Side-chain replacements in a minibinder against an FAD-binding FR-type domain-containing protein

The target was an FAD-binding FR-type domain-containing protein, possibly a single domain of it.

Target sequence: MNIALPSYRHVDEMRPWSDREHRLECVAVTPEAPDVMTFTFRPDRPGHFFRYLPGQFVTLELPVGPEPVMRTYTLSSSPSRPYTVAVTVKAQRDSIGTRWMFDHLKPGMQLKAIGPLGDFSYARHPGAKYLFVSAGSGITPMVSMTRDLSDRQPDSDIAFLHCARSPDDIIFRWELEAKAREMPNFTLGFIIEQLSHGQLWSGLKGRIDKAKIALLASDFLERTVFCCGPGPFMATVRESLAGAGFDMANYHEEAFQPVAPPPPVVVADHGGEAQATRVVFATSGKDGLCEPGHTILQAARASGVRIGAACESGLCGTCKVMKLSGEVEMDHNGGILDDEIDEGYILACCTRPKGDVEIEA

Starting binder sequence: MSELEELEEAAFEYLYRFLKAQAYLEEVYLEAKRDKDRGRPLTPKQRQEMRYYVDKMIANIINFLYYLRKAQEERAKQ

Predicted structure:
């Protein structure tokens, strides 16, 4: 019987993986909570490590059926331990992606991955002190950064504030409490919205607000802030900090889930002018209408045309398609290069037609 | 600080972190041992806690040995 043992080499004795598209082999599946699992991967190229920054994400190609789906997950692991990378996934009701991962993804299986991408990292925005504020699955980039700082700079001054619906929903609670014991300048606070009948909680209750931020991190005005959670949560944190006179140049946020498509830019012009534009999908041979304020991706979906998408926020580049003709407005977040735009590419998820357009899809 | 001194300081820091992780592992182990002595099997959570510190020890010992070797190589140049 041959048992292949993991090779533990120092990172300076390994080669960085330089390609943006990777194949990753699942090596462990770890339950974190009843509806939460961590999937651990390694590069399929021996002697290589996956170079990334803490807080970055990857897009996984999930073979859920005849058509694969693309799903974006924060790397919850830390690059300070370069032998594997991990994503931590909470089951979403009616999500075919998370259902497939929970039911079928096992050690030995390989997935395609795109990345790493993202700028939500203390490595991009270094400060003397940090405030990590999160809700729900937004904890994962904070844990990645905390793991990295714990290994590289264990005296780091971190205020880690996390909001959860109930105490049972706190992902990584034991590890964070262990880090609070081990790291001399680590402050940990949990805020709980709801308790089950009879459940006890001696910590803070309610929704995050300026008073709770000040209570848990009284020097928050001096900190570099990272915020991740649902849109309303992030809006509340942003408004609380701005209202307290925080220098918002030191505030960084990232939506963890695809934002619901931005509401159509509704020009409050009820003068009865038709504003829908024609979108020709040249490869499929379909014509569609793009409602005012809708994106090319929304028009494609309404027309039965498949365009690959993952983040739907202009970050990952999965929705890149060629525009053959017409004028557009594109509001991307780094998922496309200037020379690609010059060649005629667009990101369908964040591009809106200014008139009739023709798309190679 | 000389390159040798930096390498030696790094090696000692990683050794210290390894020993600190070992002390935490001992605390978790002793609690699990008391439960086992009372007829309770090791729980999945206790396995996770011990694994956390074992992984931390492995990471730090790898770094310690690397920097120790680099310091020895640097000393041989002198």
């Amino acid at each position: 019987m041959n048992i292949a043992l993991p090779s533990y080499r120092h990172v300076d004795e390994m080669r960085p993986w330089s390609d943006r598209e990777h194949r990753l082999e699942c090596v462990a599946v770890t339950p974190e909570a009843p509806d939460v699992m961590t999937f651990t991967f390694r590069p399929d190229r021996p002697g290589h490590f996956f170079r990334y920054l803490p807080g970055q994400f990857v897009t996984l190609e999930l073979p859920v059926g005849p058509e694969p789906v693309m799903r974006t997950y924060t790397l919850s692991s830390s690059p300070s331990r370069p032998y594997t990378v991990a994503v931590t996934v909470k089951a979403q009701r009616d999500s075919i992606g998370t259902r497939w991962m929970f039911d079928h993804l096992k050690p030995g299986m390989q997935l395609k991955a795109i990345g790493p991408l993202g700028d939500f990292s203390y490595a991009r925005h270094p400060g003397a002190k940090y405030l990590f504020v999160s809700a729900g699955s937004g904890i994962t980039p904070m844990v990645s950064m905390t793991r990295d700082l714990s290994d590289r700079q264990p005296d780091s001054d971190i205020a880690f504030l996390h909001c959860a619906r109930s105490p049972d929903d706190i992902i990584f609670r034991w590890e964070l409490e262990a880090k609070a014991r081990e790291m001399p300048n680590f402050t940990l606070g949990f805020i709980i919205e709801q308790l089950s009948h009879g459940q006890l909680w001696s910590g803070l209750k309610g929704r995050i607000d300026k008073a709770k931020i000040a209570l848990l991190a009284s020097d928050f005005l001096e900190r570099t802030v990272f915020c991740c959670g649902p849109g309303p949560f992030m809006a509340t944190v942003r408004e609380s900090l701005a209202g307290a006179g925080f220098d918002m140049a030191n505030y960084h946020e990232e939506a963890f889930q695809p934002v619901a498509p931005p509401p159509p830019v509704v020009v409050a012009d009820h003068g009865g002018e038709a504003q829908a534009t024609r979108v020709v999908f040249a490869t499929s041979g379909k014509d569609g209408l793009c409602e005012p304020g809708h994106t090319i991706l929304q028009a494609a979906r309404a027309s039965g045309v498949r365009i690959g998408a993952a983040c739907e926020s202009g970050l990952c580049g999965t929705c890149k398609v060629m525009k053959l003709s017409g004028e557009v407005e594109m509001d991307h977040n780094g998922g496309i290069l200037d020379d690609e735009i010059d060649e005629g590419y667009i990101l369908a998820c964040c591009t809106r037609p200014k008139g009739d357009v023709e798309i190679e899809a | 600080m000389s390159e040798l001194e930096e390498l030696e300081e790094a090696a000692f820091e990683y050794l210290y972190r390894f020993l600190k992780a070992q002390a935490y592992l001992e605390e978790v182990y002793l609690e699990a041992k008391r439960d086992k002595d009372r007829g309770r099997p090791l729980t999945p959570k206790q396995r996770q806690e011990m694994r956390y510190y074992v992984d931390k020890m492995i990471a730090n010992i790898i770094n310690f040995l690397y920097y120790l070797r680099k310091a020895q190589e640097e000393r041989a140049k002198q």

All structures and outcomes below were computed rather than measured, so they are plausible but untested predictions.

1. Replacing binder Ile58, in helix 2, with Asp sent computed binding sharply down. Isoleucine had rested against target loop residue Tyr8, and the variant could not be placed reliably on the target. A charged carboxylate was probably a poor substitute for hydrocarbon beside that ring. The starting design remained the parent sequence.

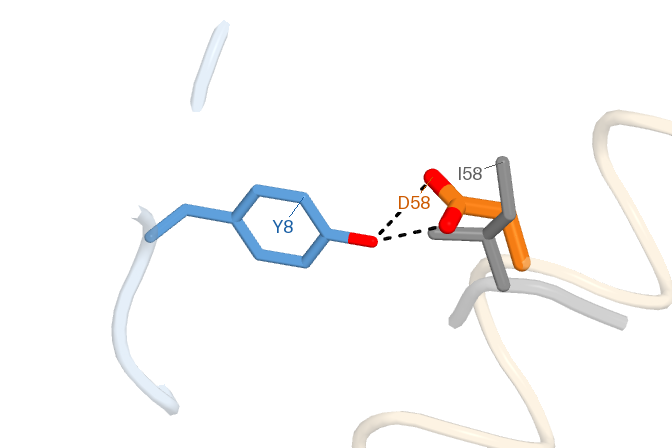
Ile58 to Asp near target Tyr8, with the old side chain gray, the new one orange and the target blue. Dashes in these pictures mark polar contacts in a single prediction; the discussion ignores those that don't recur across predictions.

2. Tyr24 to Phe in helix 1, together with Tyr52 to Asn in helix 2, ranked worse. Phe24 still touched target Glu182 but no longer Arg181. Asn52 kept the hydrogen bonds to target Lys179 and Glu182, but both it and binder Glu49 lost their packing against target Trp174. New polar contacts elsewhere apparently did not compensate, though neither replacement was tested alone.

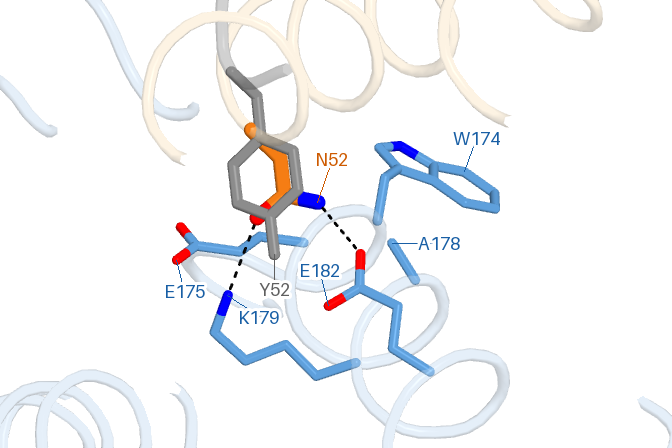
Tyr52 to Asn among target Trp174, Glu175, Ala178, Lys179 and Glu182.

3. Ile62 to Phe, in helix 2, was predicted to diminish binding. The branched isoleucine had nestled among target loop residues Tyr8, His10 and Tyr83, whereas phenylalanine met only Tyr8. Both are hydrophobic, so the rigid ring may simply have fitted less well in this setting.

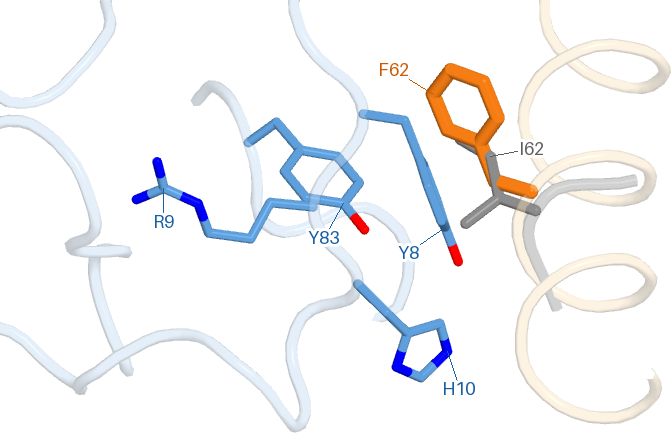
Ile62 to Phe beside target Tyr8, His10 and Tyr83.

4. The variant with Tyr66 to Asn, in helix 2, ranked far worse. Tyrosine had lain across target His10, Asp12 and Glu13 and hydrogen-bonded to Asp12. No dependable binding mode emerged with asparagine, which can form hydrogen bonds but probably lacked the reach and broad surface of the ring.

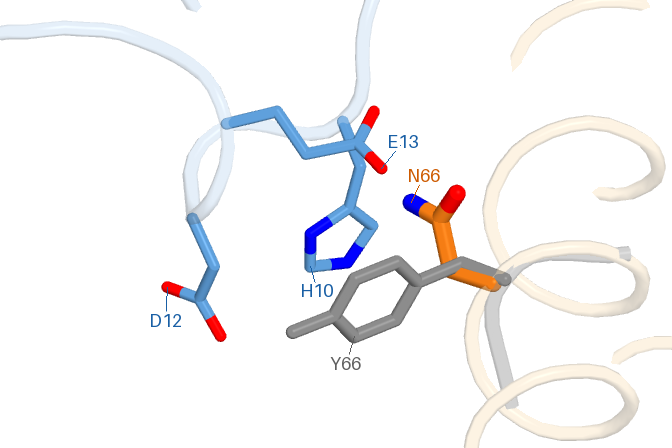
Tyr66 to Asn, overlaid on the parent's pose, with target His10, Asp12 and Glu13.

5. Computed binding went down when Ile58 to Ser was paired with Arg69 to Leu, both in helix 2. Ser58 gave up the packing against target Tyr8, and uncharged Leu69 could not keep the salt bridge to target Glu13. Neither found a lasting new partner, and either loss could have mattered.

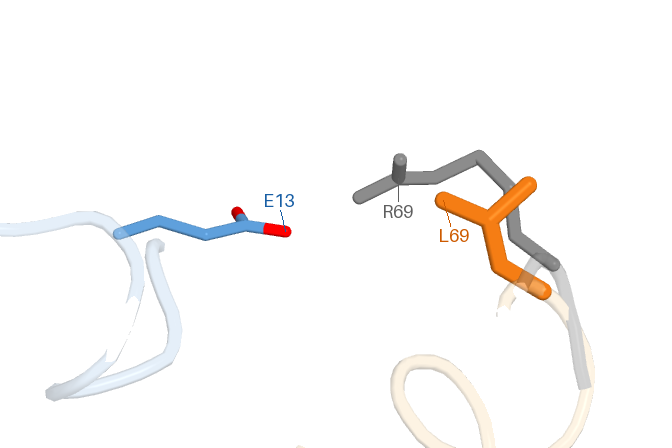
Arg69 to Leu near target Glu13.

6. Lys45 to Ser with Tyr66 to Lys, both in helix 2, ranked worse. Position 45 only grazed target Trp174 before and after. Lys66 hardly reached target His10 and Asp12, although the nearby acids might seem to invite a positive charge. The binder shifted, its Asp55 gaining a salt bridge to target Arg81 while its Tyr24 left target Arg181 and Glu182. Loss of the ring at 66 was the likelier cause, given variant 4.

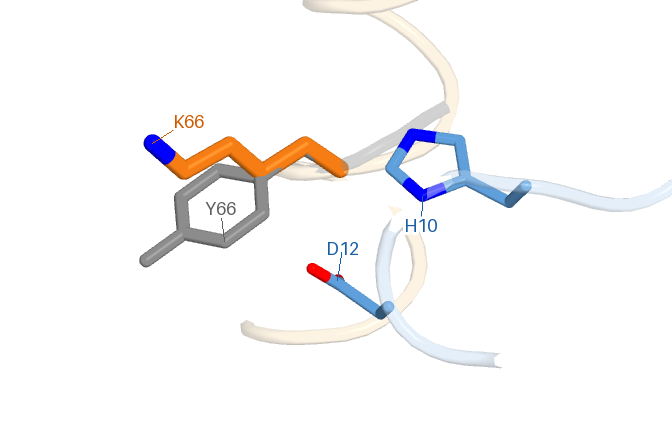
Tyr66 to Lys near target His10 and Asp12, with the parent overlaid on the new pose.

7. With Arg17 to Lys, in helix 1, computed binding fell steeply. Arginine had hydrogen-bonded to the backbone of target Asp151 and leaned on Pro154, and with lysine the binder's placement became uncertain. Since the charge was preserved, the length and flat guanidinium group of arginine were probably what counted.

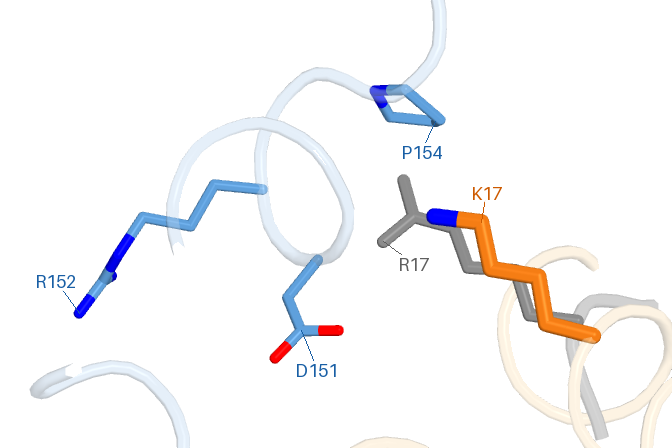
Arg17 to Lys beside target Asp151, Arg152 and Pro154.

8. Tyr53 to Trp and Asp55 to Tyr, both in helix 2, were together predicted to diminish binding greatly. Tyr53 had packed against target Trp174 and hydrogen-bonded to Glu182, while Asp55 had only brushed target Arg81. The larger side chains may have crowded the interface, but no trustworthy complex was obtained to show this.

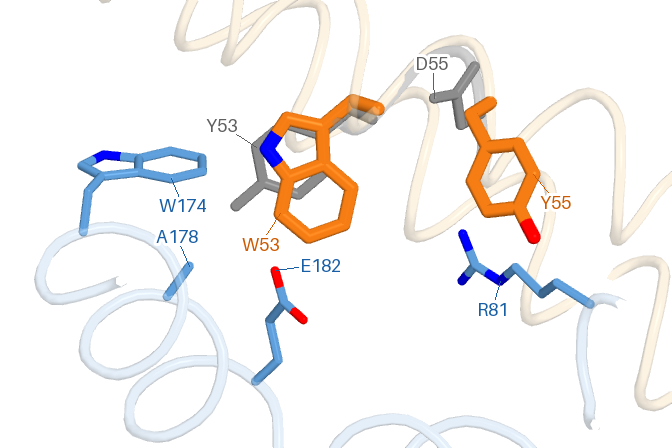
Tyr53 to Trp and Asp55 to Tyr, overlaid on the parent's pose, with target Arg81, Trp174, Ala178 and Glu182.

9. Combining Gln48 to Glu with Gln72 to Met, in helix 2, gave a variant that ranked worse. Neither glutamine had consistently touched the target. Glu48 just reached target Trp174, Met72 found no partner, and binder Ile62 slipped off target His10. These small changes did not clearly explain the decline.

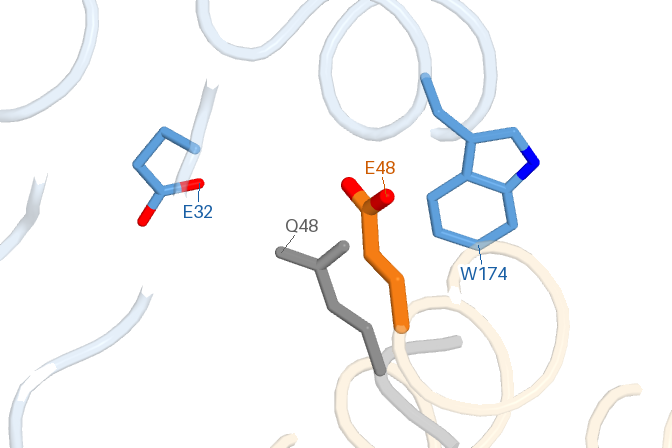
Gln48 to Glu near target Glu32 and Trp174.

10. Ala59 to Gln, in helix 2, left computed binding about level. Glutamine retained alanine's contact with target Arg81 and added a hydrogen bond to the backbone of Ser80 in the same loop. That bond may only have repaid the cost of stripping water from the amide. The replacement was not kept.

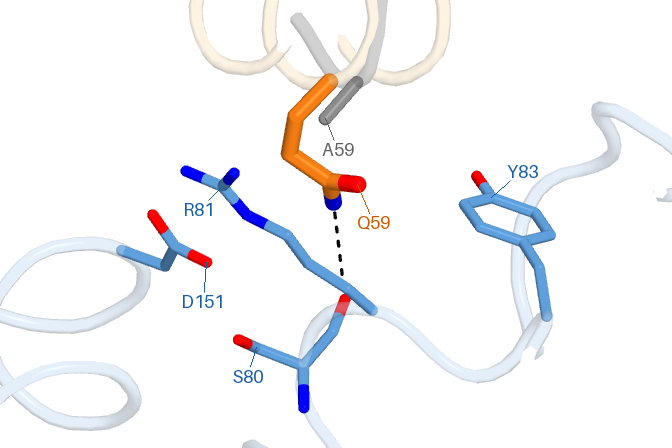
Ala59 to Gln among target Ser80, Arg81, Tyr83 and Asp151.

11. Glu49 to Lys with Ile62 to Phe, both in helix 2, ranked about the same as the parent sequence. Lys49 stayed against target Trp174 without glutamate's hydrogen bond. Phe62 touched target Tyr8 and Tyr83 but not His10, and binder Ile58 lost Tyr8. Because Phe62 alone had ranked worse, Lys49 apparently offset it, by a route the contacts left unclear. Neither was retained.

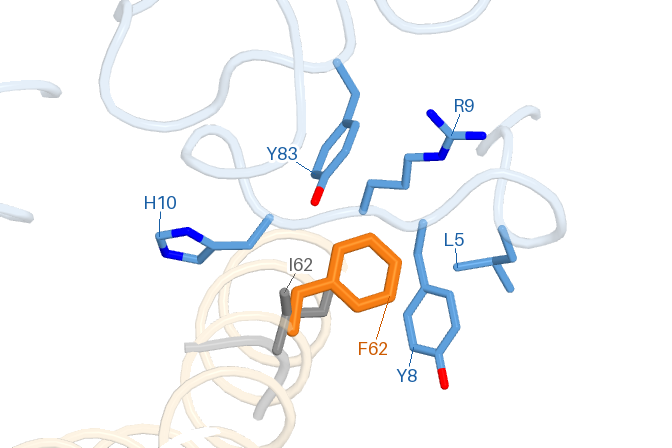
Ile62 to Phe with target Leu5, Tyr8, His10 and Tyr83.

12. Ala59 to Tyr, in helix 2, was predicted to boost binding greatly. Where alanine had reached only target Arg81, tyrosine packed against Ser80, Arg81 and Asp151 and hydrogen-bonded to the Asp151 backbone. Given the neutral result with glutamine, the gain probably came from a broad ring that filled the space and carried its hydroxyl to a suitable partner. This variant became the parent sequence.

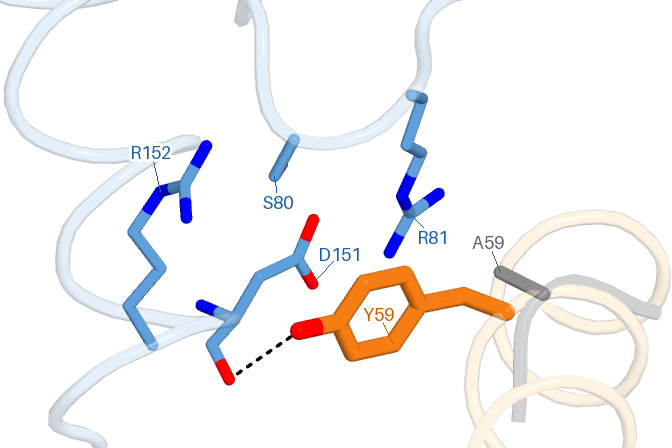
Ala59 to Tyr among target Ser80, Arg81, Asp151 and Arg152.

13. Computed binding hardly moved with Lys45 to Arg and Ile62 to Ala, both in helix 2. The small Ala62 kept target Tyr8 but lost His10 and Tyr83. Binder Arg45 and Gln48 settled against target Trp174 as binder Glu49 withdrew, and binder Arg17 lost its hydrogen bond to target Asp151. Gains and losses may have cancelled, and the parent sequence stood.

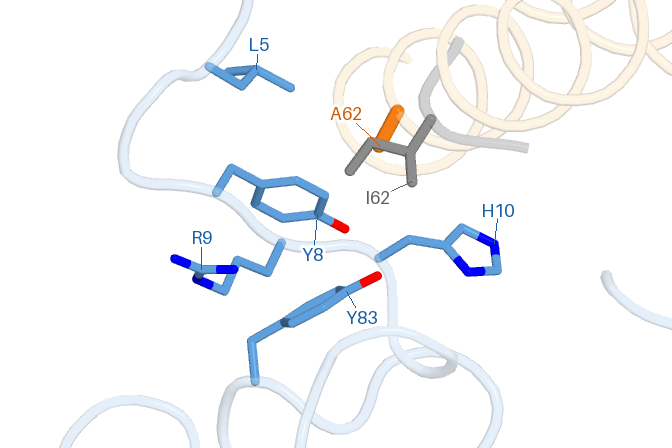
Ile62 to Ala with target Leu5, Tyr8, His10 and Tyr83.

14. Glu9 to Arg in helix 1, with Gln48 to Val in helix 2, ranked better. Position 9 had no persistent target contact in either form. Gln48 had skimmed target Glu32, whereas Val48 sat against Trp174, as binder Lys45 now did. Binder Glu49 and Tyr52 left that ring, the latter gaining packing against target Lys179 and Glu182. Nonpolar valine plausibly suited the indole, although the charge reversal at 9 could also have contributed. Both replacements entered the parent sequence.

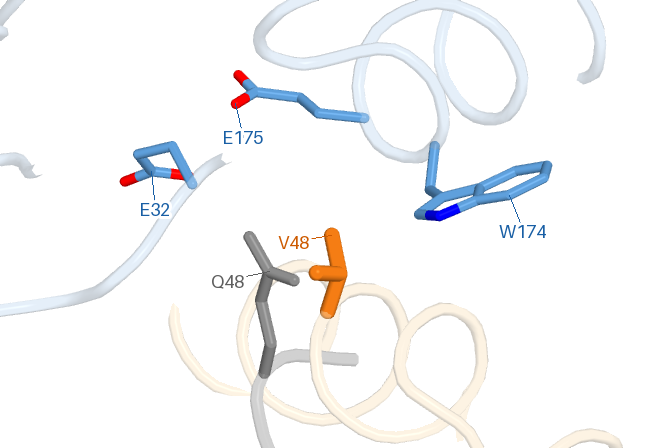
Gln48 to Val near target Glu32, Trp174 and Glu175.

15. After Lys45 to Val, in helix 2, computed binding went down. Valine still touched target Trp174, but binder Tyr24 and Glu27 lost their packing and salt bridge, respectively, with target Arg181, and binder Tyr52 lost its packing against target Lys179. The short, branched side chain may have altered how the binder sat on this target helix. Lys45 was retained.

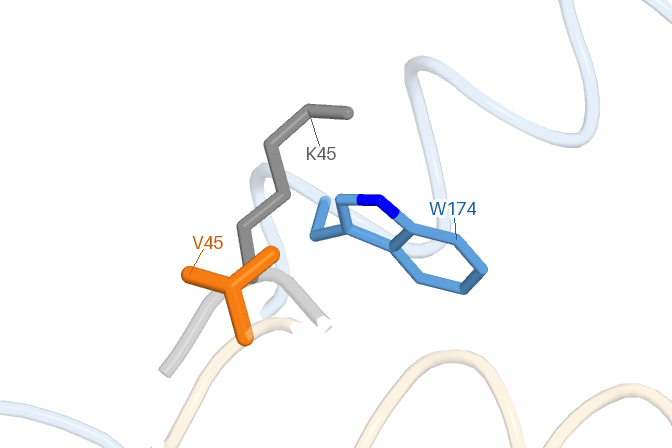
Lys45 to Val beside target Trp174.

16. Lys20 to Arg in helix 1, with Lys45 to Arg in helix 2, made little difference to the ranking. Position 20 still had no regular target partner, Arg45 lay against target Trp174 as lysine had, and binder Tyr53 gained a hydrogen bond to target Arg181. Either long, positive side chain seemed to suit the indole. The parent sequence was unchanged.

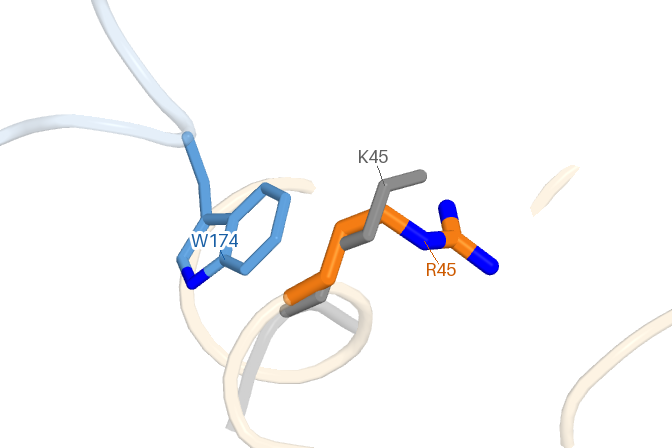
Lys45 to Arg beside target Trp174.

The best design was variant 14, which carried Glu9 to Arg, Gln48 to Val and Ala59 to Tyr. It ranked far better than the start, and its interface was predicted with confidence.

Final binder sequence: MSELEELERAAFEYLYRFLKAQAYLEEVYLEAKRDKDRGRPLTPKQRVEMRYYVDKMIYNIINFLYYLRKAQEERAKQ

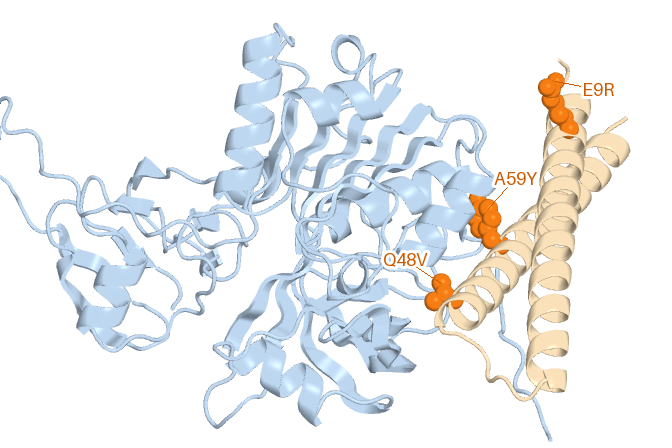
The final complex, with the target pale blue, the binder pale orange and the replaced side chains as orange spheres.

For this target, the predictions favored tyrosine at binder position 59, spanning target Ser80, Arg81 and Asp151, and arginine at 17, also reaching the Asp151 backbone. They favored isoleucines at 58 and 62 against target Tyr8, and tyrosine at 66 across His10, Asp12 and Glu13. Binder Asn63 and Arg69 supplied polar links to that patch.

Along the target helix from Trp174 to Glu182, the preferred binder covered the indole with nonpolar Val48 and a long, positive side chain at 45. Its Tyr24 and Tyr52 provided aromatic packing, while its Glu27 and Lys56 formed salt bridges to target Arg181 and Glu182, respectively.

The predictions argued most strongly against Lys17, Asp58, Asn66 and the pairing of Trp53 with Tyr55 in the binder, and also against Val45 or Phe62 on its own. Overall, they favored side chains with the shape and reach to fit their site, since preserving a charge or adding a hydrogen bond was not always enough.